A cysteine sat midway along a strand of the target, a bacterial RatA family toxin from a type II toxin-antitoxin system. The binder modelled against that strand was a 124-residue nanobody, numbered here sequentially along its chain. Every structure and outcome below came from computation, and none was measured.

Target sequence: MPVKKITKIFNYSKKDLIELVLKIDDYKIFLPWCINSKILTCDKNKEDLKITADLEIGFKSFREVYTSKVFYDNKNSKIEVTSVSGNIKKLLNIWEFESIDKKSCNVNFFIDIELKNPIINIIFSKFFNYGFEKILNSFEQRARETIKY

Starting nanobody: QVQLQESGGGLVQAGGSLRLSCAASGRTFSDNGMGWFRQAPGKEREFVAAVMGDGRITYYADSVKGRFTISRDNAKNTVFLQMNSLKPEDTAVYYCAGSEGDRISYGGSPYAYWGKGTQVTVSS

Predicted starting complex, target first:
Amino acid sequence: MPVKKITKIFNYSKKDLIELVLKIDDYKIFLPWCINSKILTCDKNKEDLKITADLEIGFKSFREVYTSKVFYDNKNSKIEVTSVSGNIKKLLNIWEFESIDKKSCNVNFFIDIELKNPIINIIFSKFFNYGFEKILNSFEQRARETIKY
Amino acid sequence: QVQLQESGGGLVQAGGSLRLSCAASGRTFSDNGMGWFRQAPGKEREFVAAVMGDGRITYYADSVKGRFTISRDNAKNTVFLQMNSLKPEDTAVYYCAGSEGDRISYGGSPYAYWGKGTQVTVSS
């Protein structure tokens, strides 16, 4: 599948958006195709976080359970996500946050994902060409519901 | 010597509430993950809730989410578990646990310190 890059301005602070993205247990509430999400471990070293989480995604009859490693780099305001298990051949997801002002933030979203099953990759590519914008819009909707200024 | 001491357990009717406290002594836990586990008779110990050192990041077992709230008062070196809408299946001995670092887990592996437990009994 091709690499996807999306840049989007959110009308929320950098701090609030980072916290929203790191609340992985909540993903099952608002993300499309997310059937379940569960944080397994969280380890803080100074201001950086290392999180492992199990995610279950589903699309029609397809189901995938995988373990995600999440690293929050506080100095660079960056979240890096990789897979450690499942039917995923490759997953790299990077979030970069850059404050515009106290209540707005530029978010750079990068995703590079390849599944092990080539038939599933073809099906995935037809639906996920629009899916990552839908995911970011779901985060924005969640922010509107949970972040109050 | 480091000690974790639970209190606040007891007998309560279904639908009721209890607040558990875990007072830590022998060291400060303000930069350490703390958690609550429980064990019913004949079952393995299971995760209930955990909180990172500054109190801002919390995790809950699905069976208690929305009913239980973990919190901490670092000035008193104490962690709390507010248990609302209690059910008979919540009956267990509840254990406080503390990590060596600012880390939490659903498993018992990062927790180096354990309290002796407090009994919670929920009658129908």
């Amino acid at each position: 599948m091709p690499v996807k890059k999306i840049t989007k301005i959110f009308n929320y602070s950098k701090k609030d958006l980072i916290e929203l993205v790191l609340k992985i247990d909540d993903y099952k509430i608002f993300l499309p195709w997310c059937i379940n999400s569960k944080i397994l471990t969280c380890d803080k070293n100074k201001e950086d976080l290392k999180i492992t989480a199990d995610l279950e995604i589903g699309f029609k009859s397809f189901r995938e359970v995988y373990t995600s490693k999440v690293f929050y780099d506080n100095k660079n305001s960056k979240i890096e996500v990789t897979s450690v298990s499942g039917n995923i051949k490759k997953l790299l997801n990077i979030w970069e946050f850059e404050s515009i002002d106290k209540k707005s933030c530029n978010v750079n979203f990068f995703i590079d994902i390849e599944l092990k099953n080539p038939i599933i990759n073809i099906i995935f590519s037809k639906f996920f060409n629009y899916g990552f914008e839908k995911i970011l819009n779901s985060f924005e909707q969640r922010a509107r519901e949970t972040i109050k200024y | 010597q480091v000690q974790l001491q639970e209190s606040g357990g007891g007998l309560v009717q279904a639908g009721g509430s209890l607040r558990l406290s875990c007072a830590a002594s022998g060291r400060t836990f303000s930069d350490n993950g703390m958690g609550w586990f429980r064990q019913a008779p004949g079952k393995e110990r299971e995760f209930v809730a955990a909180v990172m050192g500054d109190g801002r990041i919390t995790y809950y077992a699905d069976s208690v989410k929305g009913r239980f709230t973990i919190s901490r008062d670092n000035a008193k070196n104490t962690v709390f578990l507010q248990m609302n809408s209690l059910k008979p299946e919540d009956t267990a001995v509840y254990y406080c646990a503390g990590s060596e670092g600012d880390r939490i887990s659903y498993g018992g592996s990062p927790y180096a310190y354990w309290g002796k437990g407090t009994q919670v009994t929920v009658s129908s």

In the starting model, CDR3 ran alongside the strand, with binder residues 102, 104 and 106 making backbone hydrogen bonds to target Lys44, Cys42 and Leu40, respectively. From CDR2, Met52 and Tyr59 also rested against that cysteine. Each variant was compared with the parent sequence, meaning the best design up to that point.

## Variant 1: G101K, Y106R

G101K with Y106R probably left the binder holding the target more tightly. Binder Tyr106 had lain across target Lys38, Ile39 and Leu40. Arginine kept the Lys38 contact and the backbone bond to Leu40, while adding a salt bridge to target Asp25 and a hydrogen bond to the Ile39 backbone. Position 101 made no lasting contact before or after, so arginine seemed the likelier contributor. Both changes were carried forward.

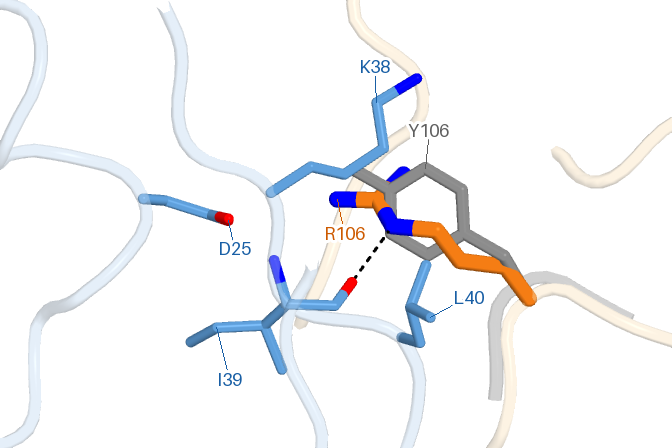
Y106R beside target Asp25, Lys38, Ile39 and Leu40, with the old side chain gray, the new one orange and target residues blue. Dashes in these pictures mark polar contacts in a single prediction; the text goes by what most predictions agree on, which may be fewer bonds.

## Variant 2: D102N, R103D, I104A, R106S

With D102N, R103D, I104A and R106S on the binder, predicted binding fell far below that of the parent sequence. The variant could not be placed reliably, leaving only the old contacts as clues. R103D put an acid where arginine had met target Asp43, I104A shortened the side chain against target Cys42, and R106S removed the charge paired with target Asp25. Any of these could have hurt.

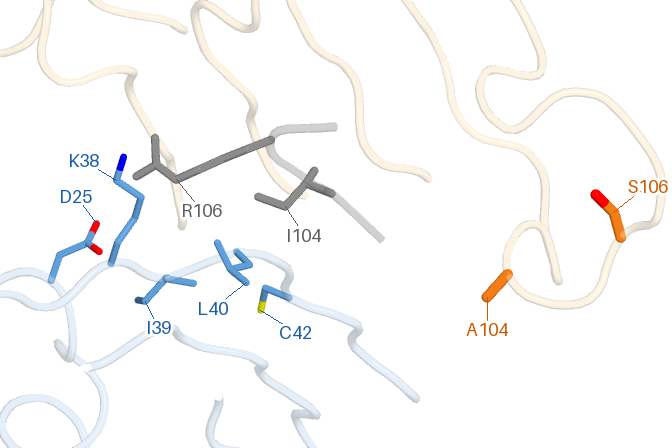
I104A and R106S laid onto the earlier pose, with target Asp25, Lys38, Ile39, Leu40 and Cys42.

## Variant 3: D54Y, R103D, I104F, S105P

Following D54Y, R103D, I104F and S105P, the target was expected to be bound far more weakly. No dependable arrangement emerged. Binder Asp54 had formed a salt bridge with target Lys44, which tyrosine could not replace. In CDR3, an acid near target Asp43, a bulky ring at Cys42 and a backbone-constraining proline might each have disturbed the strand pairing.

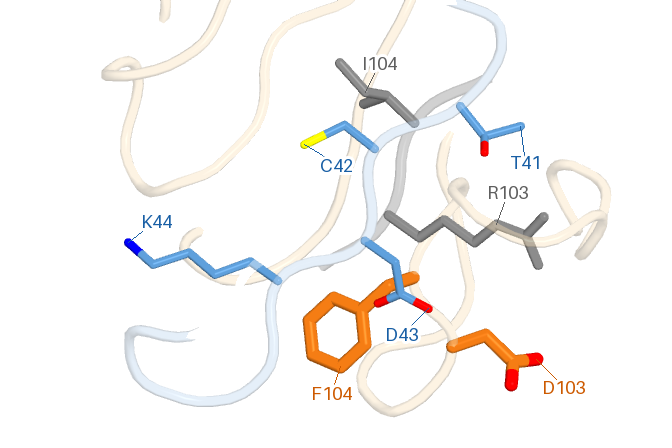
I104F and R103D laid onto the earlier pose, with target Thr41, Cys42, Asp43 and Lys44.

## Variant 4: D102E, G107F

The D102E, G107F variant was predicted to be a better binder than the parent sequence. Binder Glu102 kept aspartate's backbone bond and contact with target Lys44. Phe107 settled against target Leu40, where glycine had offered nothing, and binder Arg106 gained contact with the same leucine. Covering this nonpolar side chain plausibly helped, though the two changes were not separated. Both joined the parent sequence.

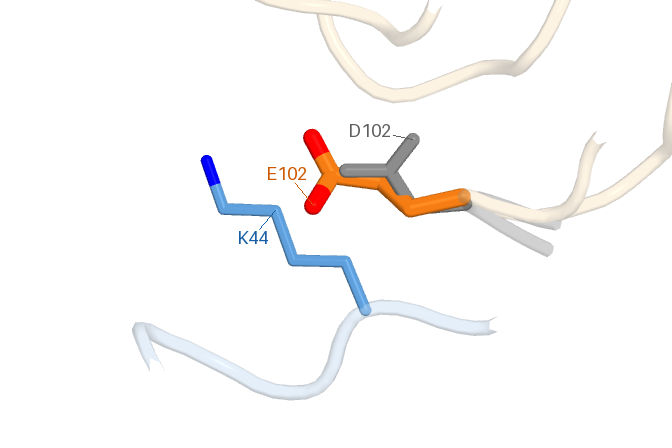
D102E beside target Lys44.

## Variant 5: Y59D, F107G

The variant carrying Y59D and F107G bound far less strongly in the prediction. In CDR2, Tyr59 had touched target Ile39 and Cys42. Aspartate kept only the Ile39 contact and brought a negative charge close to target Asp25. Glycine at 107 also gave up the contact with target Leu40. Repulsion and lost nonpolar contact probably outweighed a new salt bridge from binder Lys65 to Asp25.

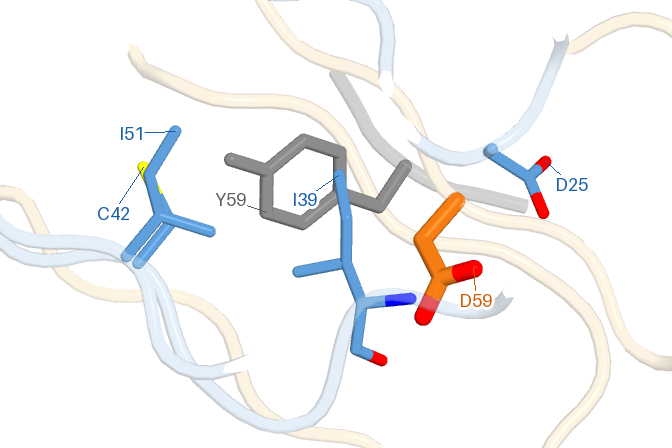
Y59D among target Asp25, Ile39, Cys42 and Ile51.

## Variant 6: I57P, R103G

By the model's reckoning, I57P with R103G made a much weaker binder. Its position on the target was uncertain. In the parent sequence, Ile57 had leaned on target Leu49 and Arg103 had formed a salt bridge with target Asp43. Proline might have distorted CDR2, while glycine removed the charged side chain altogether.

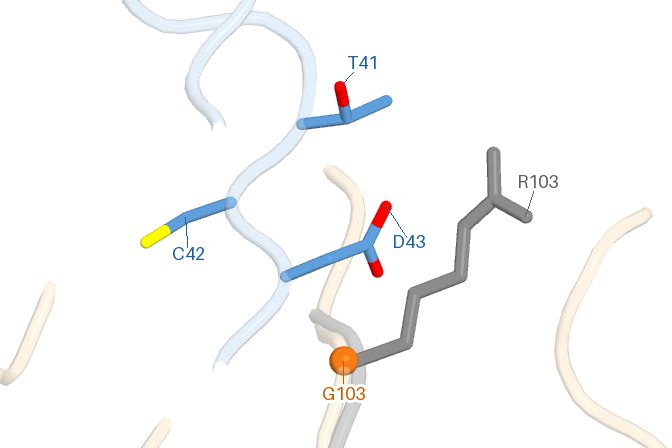
R103G with target Thr41, Cys42 and Asp43.

## Variant 7: Y59R, R106A

Y59R and R106A probably left the binder gripping the target far less tightly. The model found no convincing placement. Alanine at 106 could not reproduce arginine's salt bridge to target Asp25, and arginine at 59 introduced a charge where tyrosine had met nonpolar target Ile39 and Cys42. Moving the positive charge between these positions apparently did not preserve its benefit.

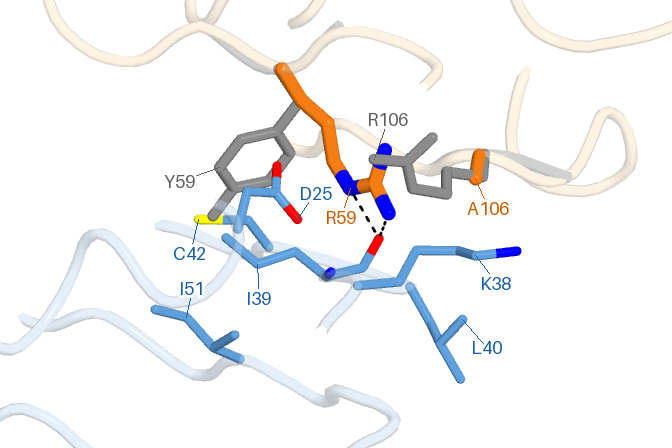
Y59R and R106A with target Asp25, Lys38, Ile39, Leu40, Cys42 and Ile51.

## Variant 8: D31T, G55I, Y59A, P110D

With D31T, G55I, Y59A and P110D on the binder, computed binding went up. Ala59 still touched target Ile39 but no longer reached Cys42. Nearby framework residues gained hydrogen bonds: the Tyr60 backbone to target Asp25, Asp62 to target Asn36, and Lys65 to the Asp25 backbone. Removing the tyrosine ring may have let the framework approach more closely, although no variant isolated that change.

Binder Ile55 only grazed target Leu49, and positions 31 and 110 stayed out of steady contact. All four changes were carried forward. In this new parent sequence, Ile57 lay against target Leu22 and Cys42, and Phe107 against target Thr41.

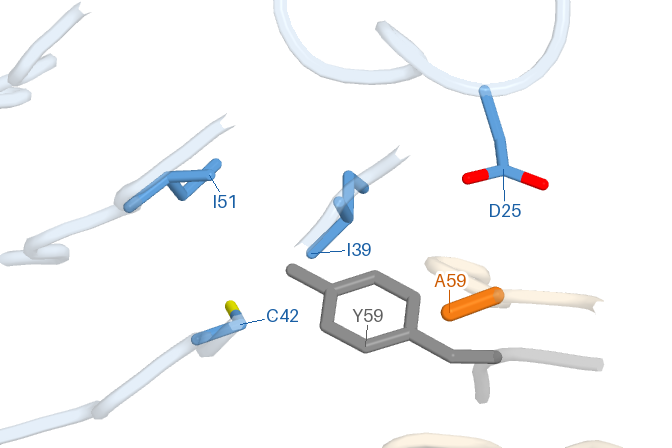
Y59A among target Asp25, Ile39, Cys42 and Ile51.

## Variant 9: R106Y, F107L

After R106Y and F107L, the target was expected to be bound about as well as before. Binder Tyr106 kept the backbone bond and contact with target Leu40 but lost the Asp25 salt bridge, and Leu107 lost phenylalanine's contact with target Thr41. A new salt bridge from binder Asp62 to target Lys38 may have compensated. Arg106 and Phe107 were thus replaceable together in this setting, but the parent sequence was retained.

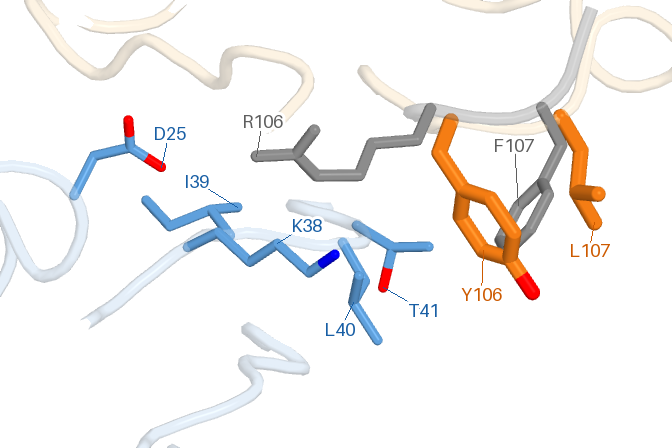
R106Y and F107L with target Asp25, Lys38, Ile39, Leu40 and Thr41.

## Variant 10: I55V, R56L, I57R, R103Q

The I55V, R56L, I57R, R103Q variant was predicted to be a far worse binder. It had no trustworthy modelled position. Binder residues 55 and 56 had only skimmed the target, which made the other changes likelier causes. Arginine at 57 brought charge to the nonpolar patch of target Leu22 and Cys42, and neutral glutamine at 103 could not form a salt bridge with target Asp43.

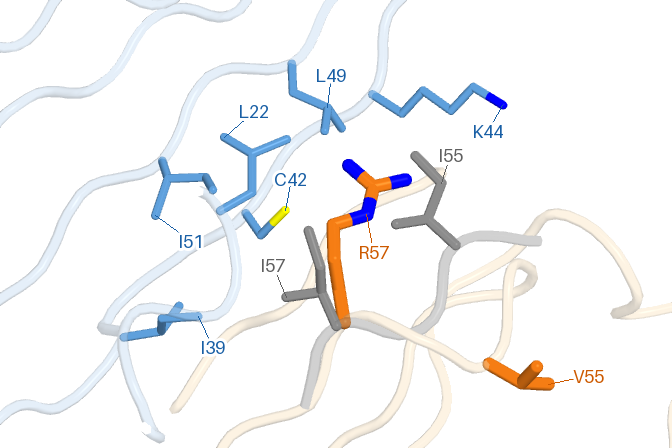
I57R and I55V laid onto the earlier pose, with target Leu22, Ile39, Cys42, Lys44, Leu49 and Ile51.

## Variant 11: D54Y, T58S, R103L, I104E

The variant with D54Y, T58S, R103L and I104E bound much less strongly in the model. Binder Tyr54 lost the salt bridge to target Lys44, although Glu102 formed one instead. Leu103 touched target Asp43 without pairing with its charge. Glu104 kept the backbone bond and contact with target Cys42, but a carboxylate probably suited that nonpolar spot poorly. Position 58 remained marginal, and the binder's Ile57 and Ala59 lost their contacts with Cys42 and Ile39, respectively.

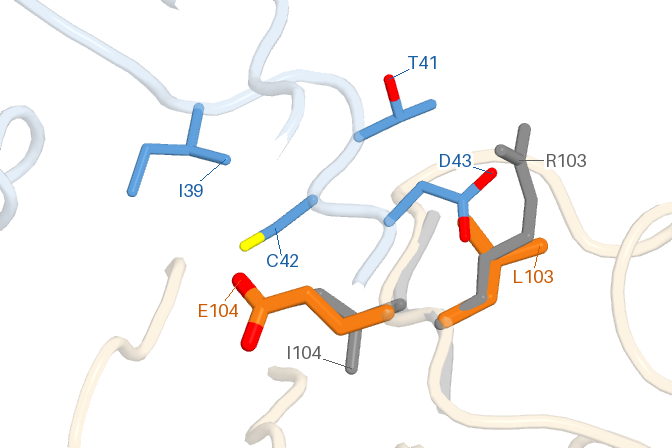
I104E and R103L with target Ile39, Thr41, Cys42 and Asp43.

## Variant 12: I104V, S105V

By the model's estimate, I104V with S105V gave a far weaker binder. Valine at 104, just one carbon smaller than isoleucine, kept the backbone bond to target Cys42 but lost the side-chain contact. Val105, like serine, hardly met target Leu40 and Thr41, and binder Arg106 lost its backbone bond to Leu40. The strand pairing seemed sensitive to small differences in shape, which new salt bridges elsewhere did not offset.

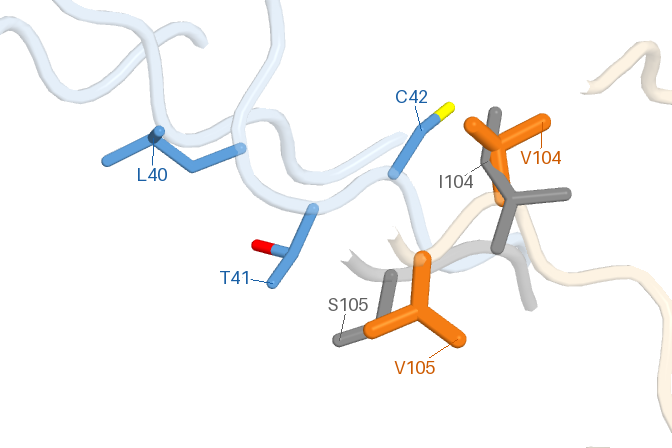
I104V and S105V with target Leu40, Thr41 and Cys42.

## Variant 13: D54N, R103K

D54N and R103K probably left the binder holding the target about as tightly. Binder Asn54 gave up the salt bridge to target Lys44, suggesting that this pair was dispensable. Lys103 stayed against target Thr41 and Asp43. It showed no salt bridge, but a long, positive side chain near that acid may have sufficed. Neither change was carried forward.

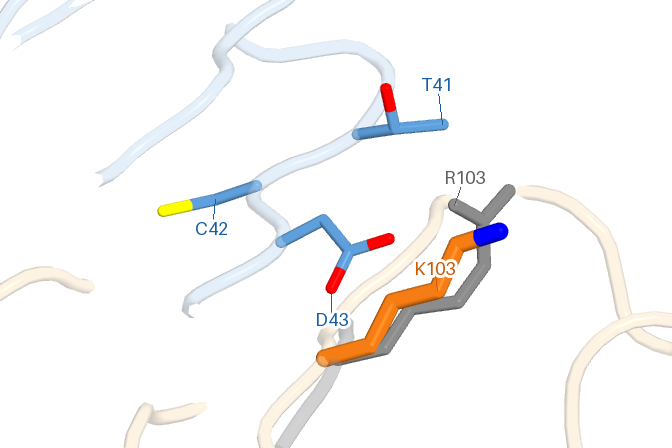
R103K with target Thr41, Cys42 and Asp43.

## Variant 14: M52L, E102D

With M52L and E102D on the binder, predicted binding went down. In CDR2, Leu52 kept methionine's contact with target Cys42 and added one with Lys44, while Asp102 preserved glutamate's contacts with that lysine. Binder Arg56 came near the like charge of Lys44, a possible penalty, but the contacts otherwise did not explain the decline.

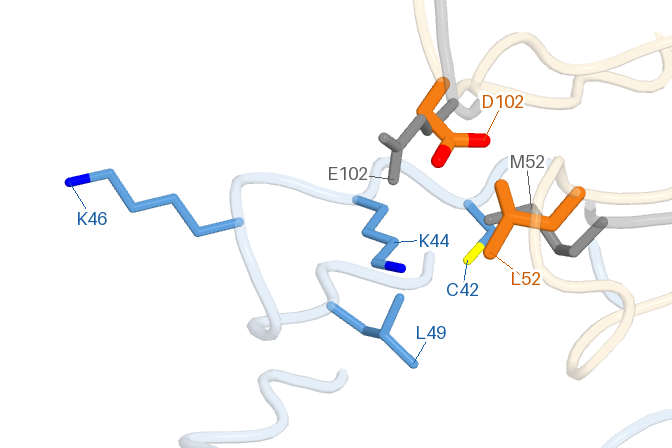
E102D and M52L with target Cys42, Lys44, Lys46 and Leu49.

## Variant 15: I57L, A59L, R103H, F107M

Following I57L, A59L, R103H and F107M, the target was expected to be bound less well. Binder Leu57 kept target Cys42 but lost Leu22, His103 offered target Asp43 a hydrogen bond in place of a salt bridge, and Met107 made no steady contact. Leu59 still touched target Ile39, yet the framework hydrogen bonds gained in variant 8 disappeared. That fitted the idea that bulk at 59 held the framework away.

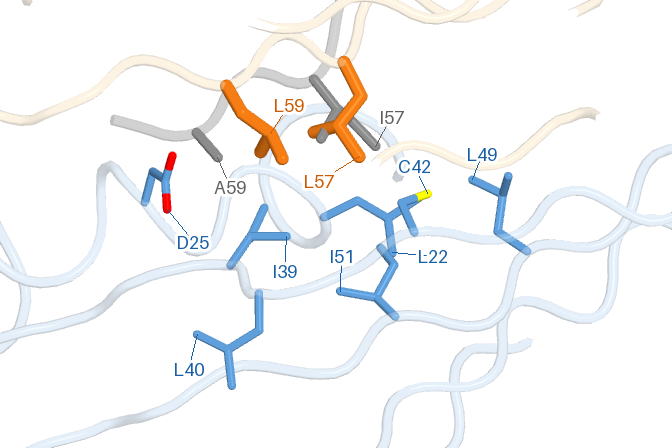
I57L and A59L with target Leu22, Asp25, Ile39, Leu40, Cys42, Leu49 and Ile51.

## Variant 16: R56K, S105Y

The R56K, S105Y variant was computed to be a much worse binder than the parent sequence. Lysine at 56 was peripheral, as arginine had been. Tyr105 pressed against target Thr41, which serine had only brushed, while binder Arg103 lost its contact there. Binder Ala59 and Asp62 also let go of target Ile39 and Asn36. The ring may have displaced more useful contacts than it supplied.

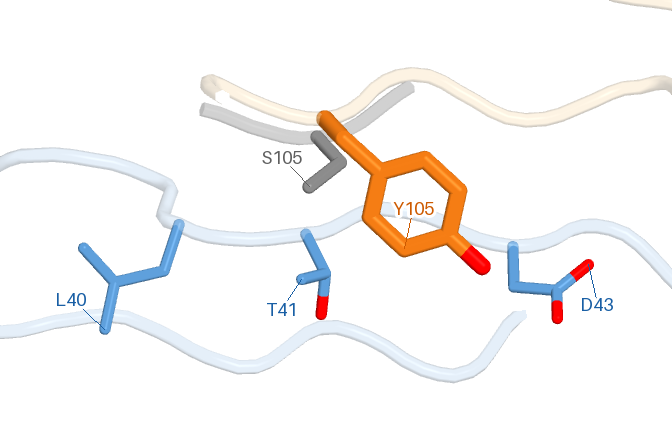
S105Y with target Leu40, Thr41 and Asp43.

## Variant 17: I104G, S105M

The variant bearing I104G and S105M was predicted to bind far less strongly. Binder Gly104 retained only the backbone bond to target Cys42. Met105 spread along the target strand from Ile39 to Cys42, but binder Ile57, Ala59 and Asp62 each lost a contact. Extra surface at 105 apparently could not substitute for isoleucine's fit at 104.

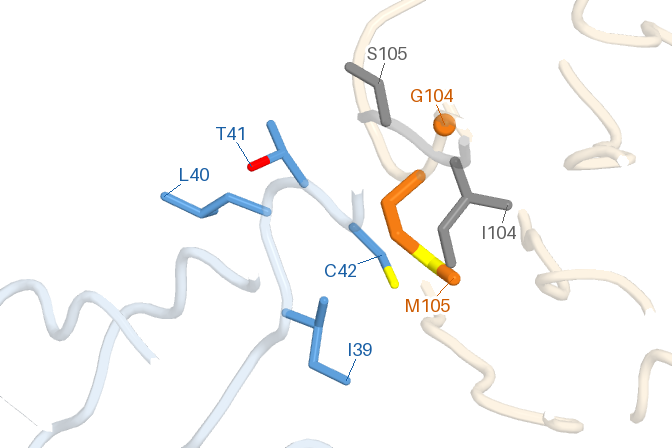
S105M and I104G with target Ile39, Leu40, Thr41 and Cys42.

## Variant 18: S105K, R106V

By the model's reckoning, S105K with R106V made a weaker binder. Binder Lys105 took up contact with target Thr41 as Arg103 and Phe107 lost theirs. Val106 kept its hold on target Leu40 but lost the Asp25 salt bridge. Since variant 9 had tolerated losing that bridge, crowding at 105 or valine's smaller size seemed likely to have contributed.

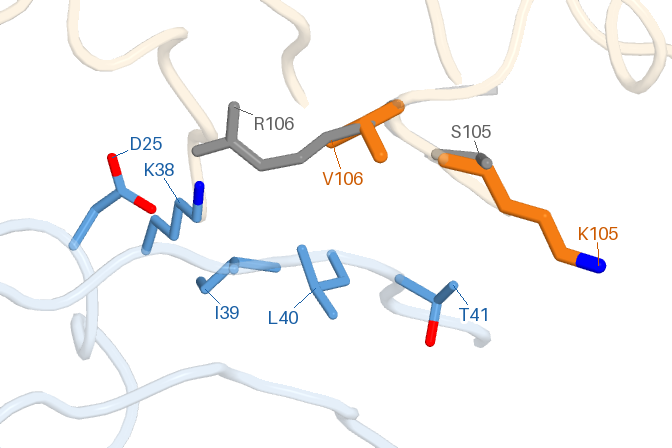
R106V and S105K with target Asp25, Lys38, Ile39, Leu40 and Thr41.

## The resulting design

Variant 8 was the best overall, with a confidently modelled interface and far better predicted binding than the starting nanobody. It carried D31T, G55I, Y59A, G101K, D102E, Y106R, G107F and P110D.

Final sequence: QVQLQESGGGLVQAGGSLRLSCAASGRTFSTNGMGWFRQAPGKEREFVAAVMGDIRITAYADSVKGRFTISRDNAKNTVFLQMNSLKPEDTAVYYCAGSEKERISRFGSDYAYWGKGTQVTVSS

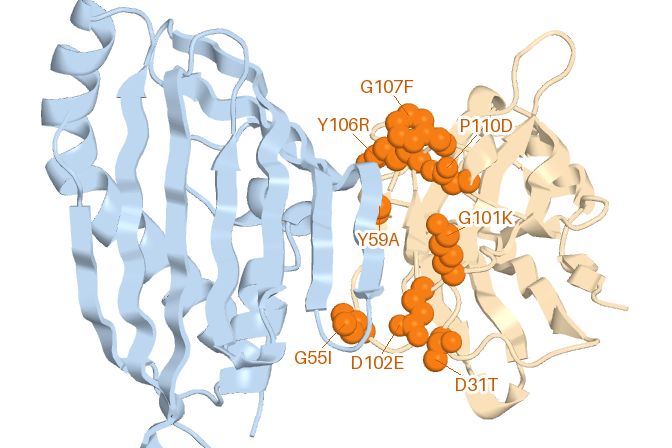
The whole final complex, with the target pale blue, the binder pale orange and side chains that differ from the start as orange spheres.

## What the target wanted

Because changes always came in groups, preferences at single positions remained inferences. The predictions favored a CDR3 paired with the target strand through the backbones of binder residues 102, 104 and 106. Around target Cys42 they favored closely fitting nonpolar side chains: Ile104, Met52 and Ile57, the last also reaching target Leu22.

Binder position 103 did best with arginine or lysine beside target Asp43, and 105 with a small serine. Arg106, reaching target Asp25, and Phe107 were favored, although tyrosine and leucine together did about as well. Glu102 was retained against target Lys44, while position 54 tolerated asparagine. A small Ala59 accompanied framework hydrogen bonds to target Asp25 and Asn36.

The predictions argued against acids facing target Asp25 or Asp43, charge in the nonpolar patch around Cys42, and proline in the binder's contacting segments. Every variant that replaced Ile104 or enlarged Ser105 was predicted to bind more weakly, even when it added contacts.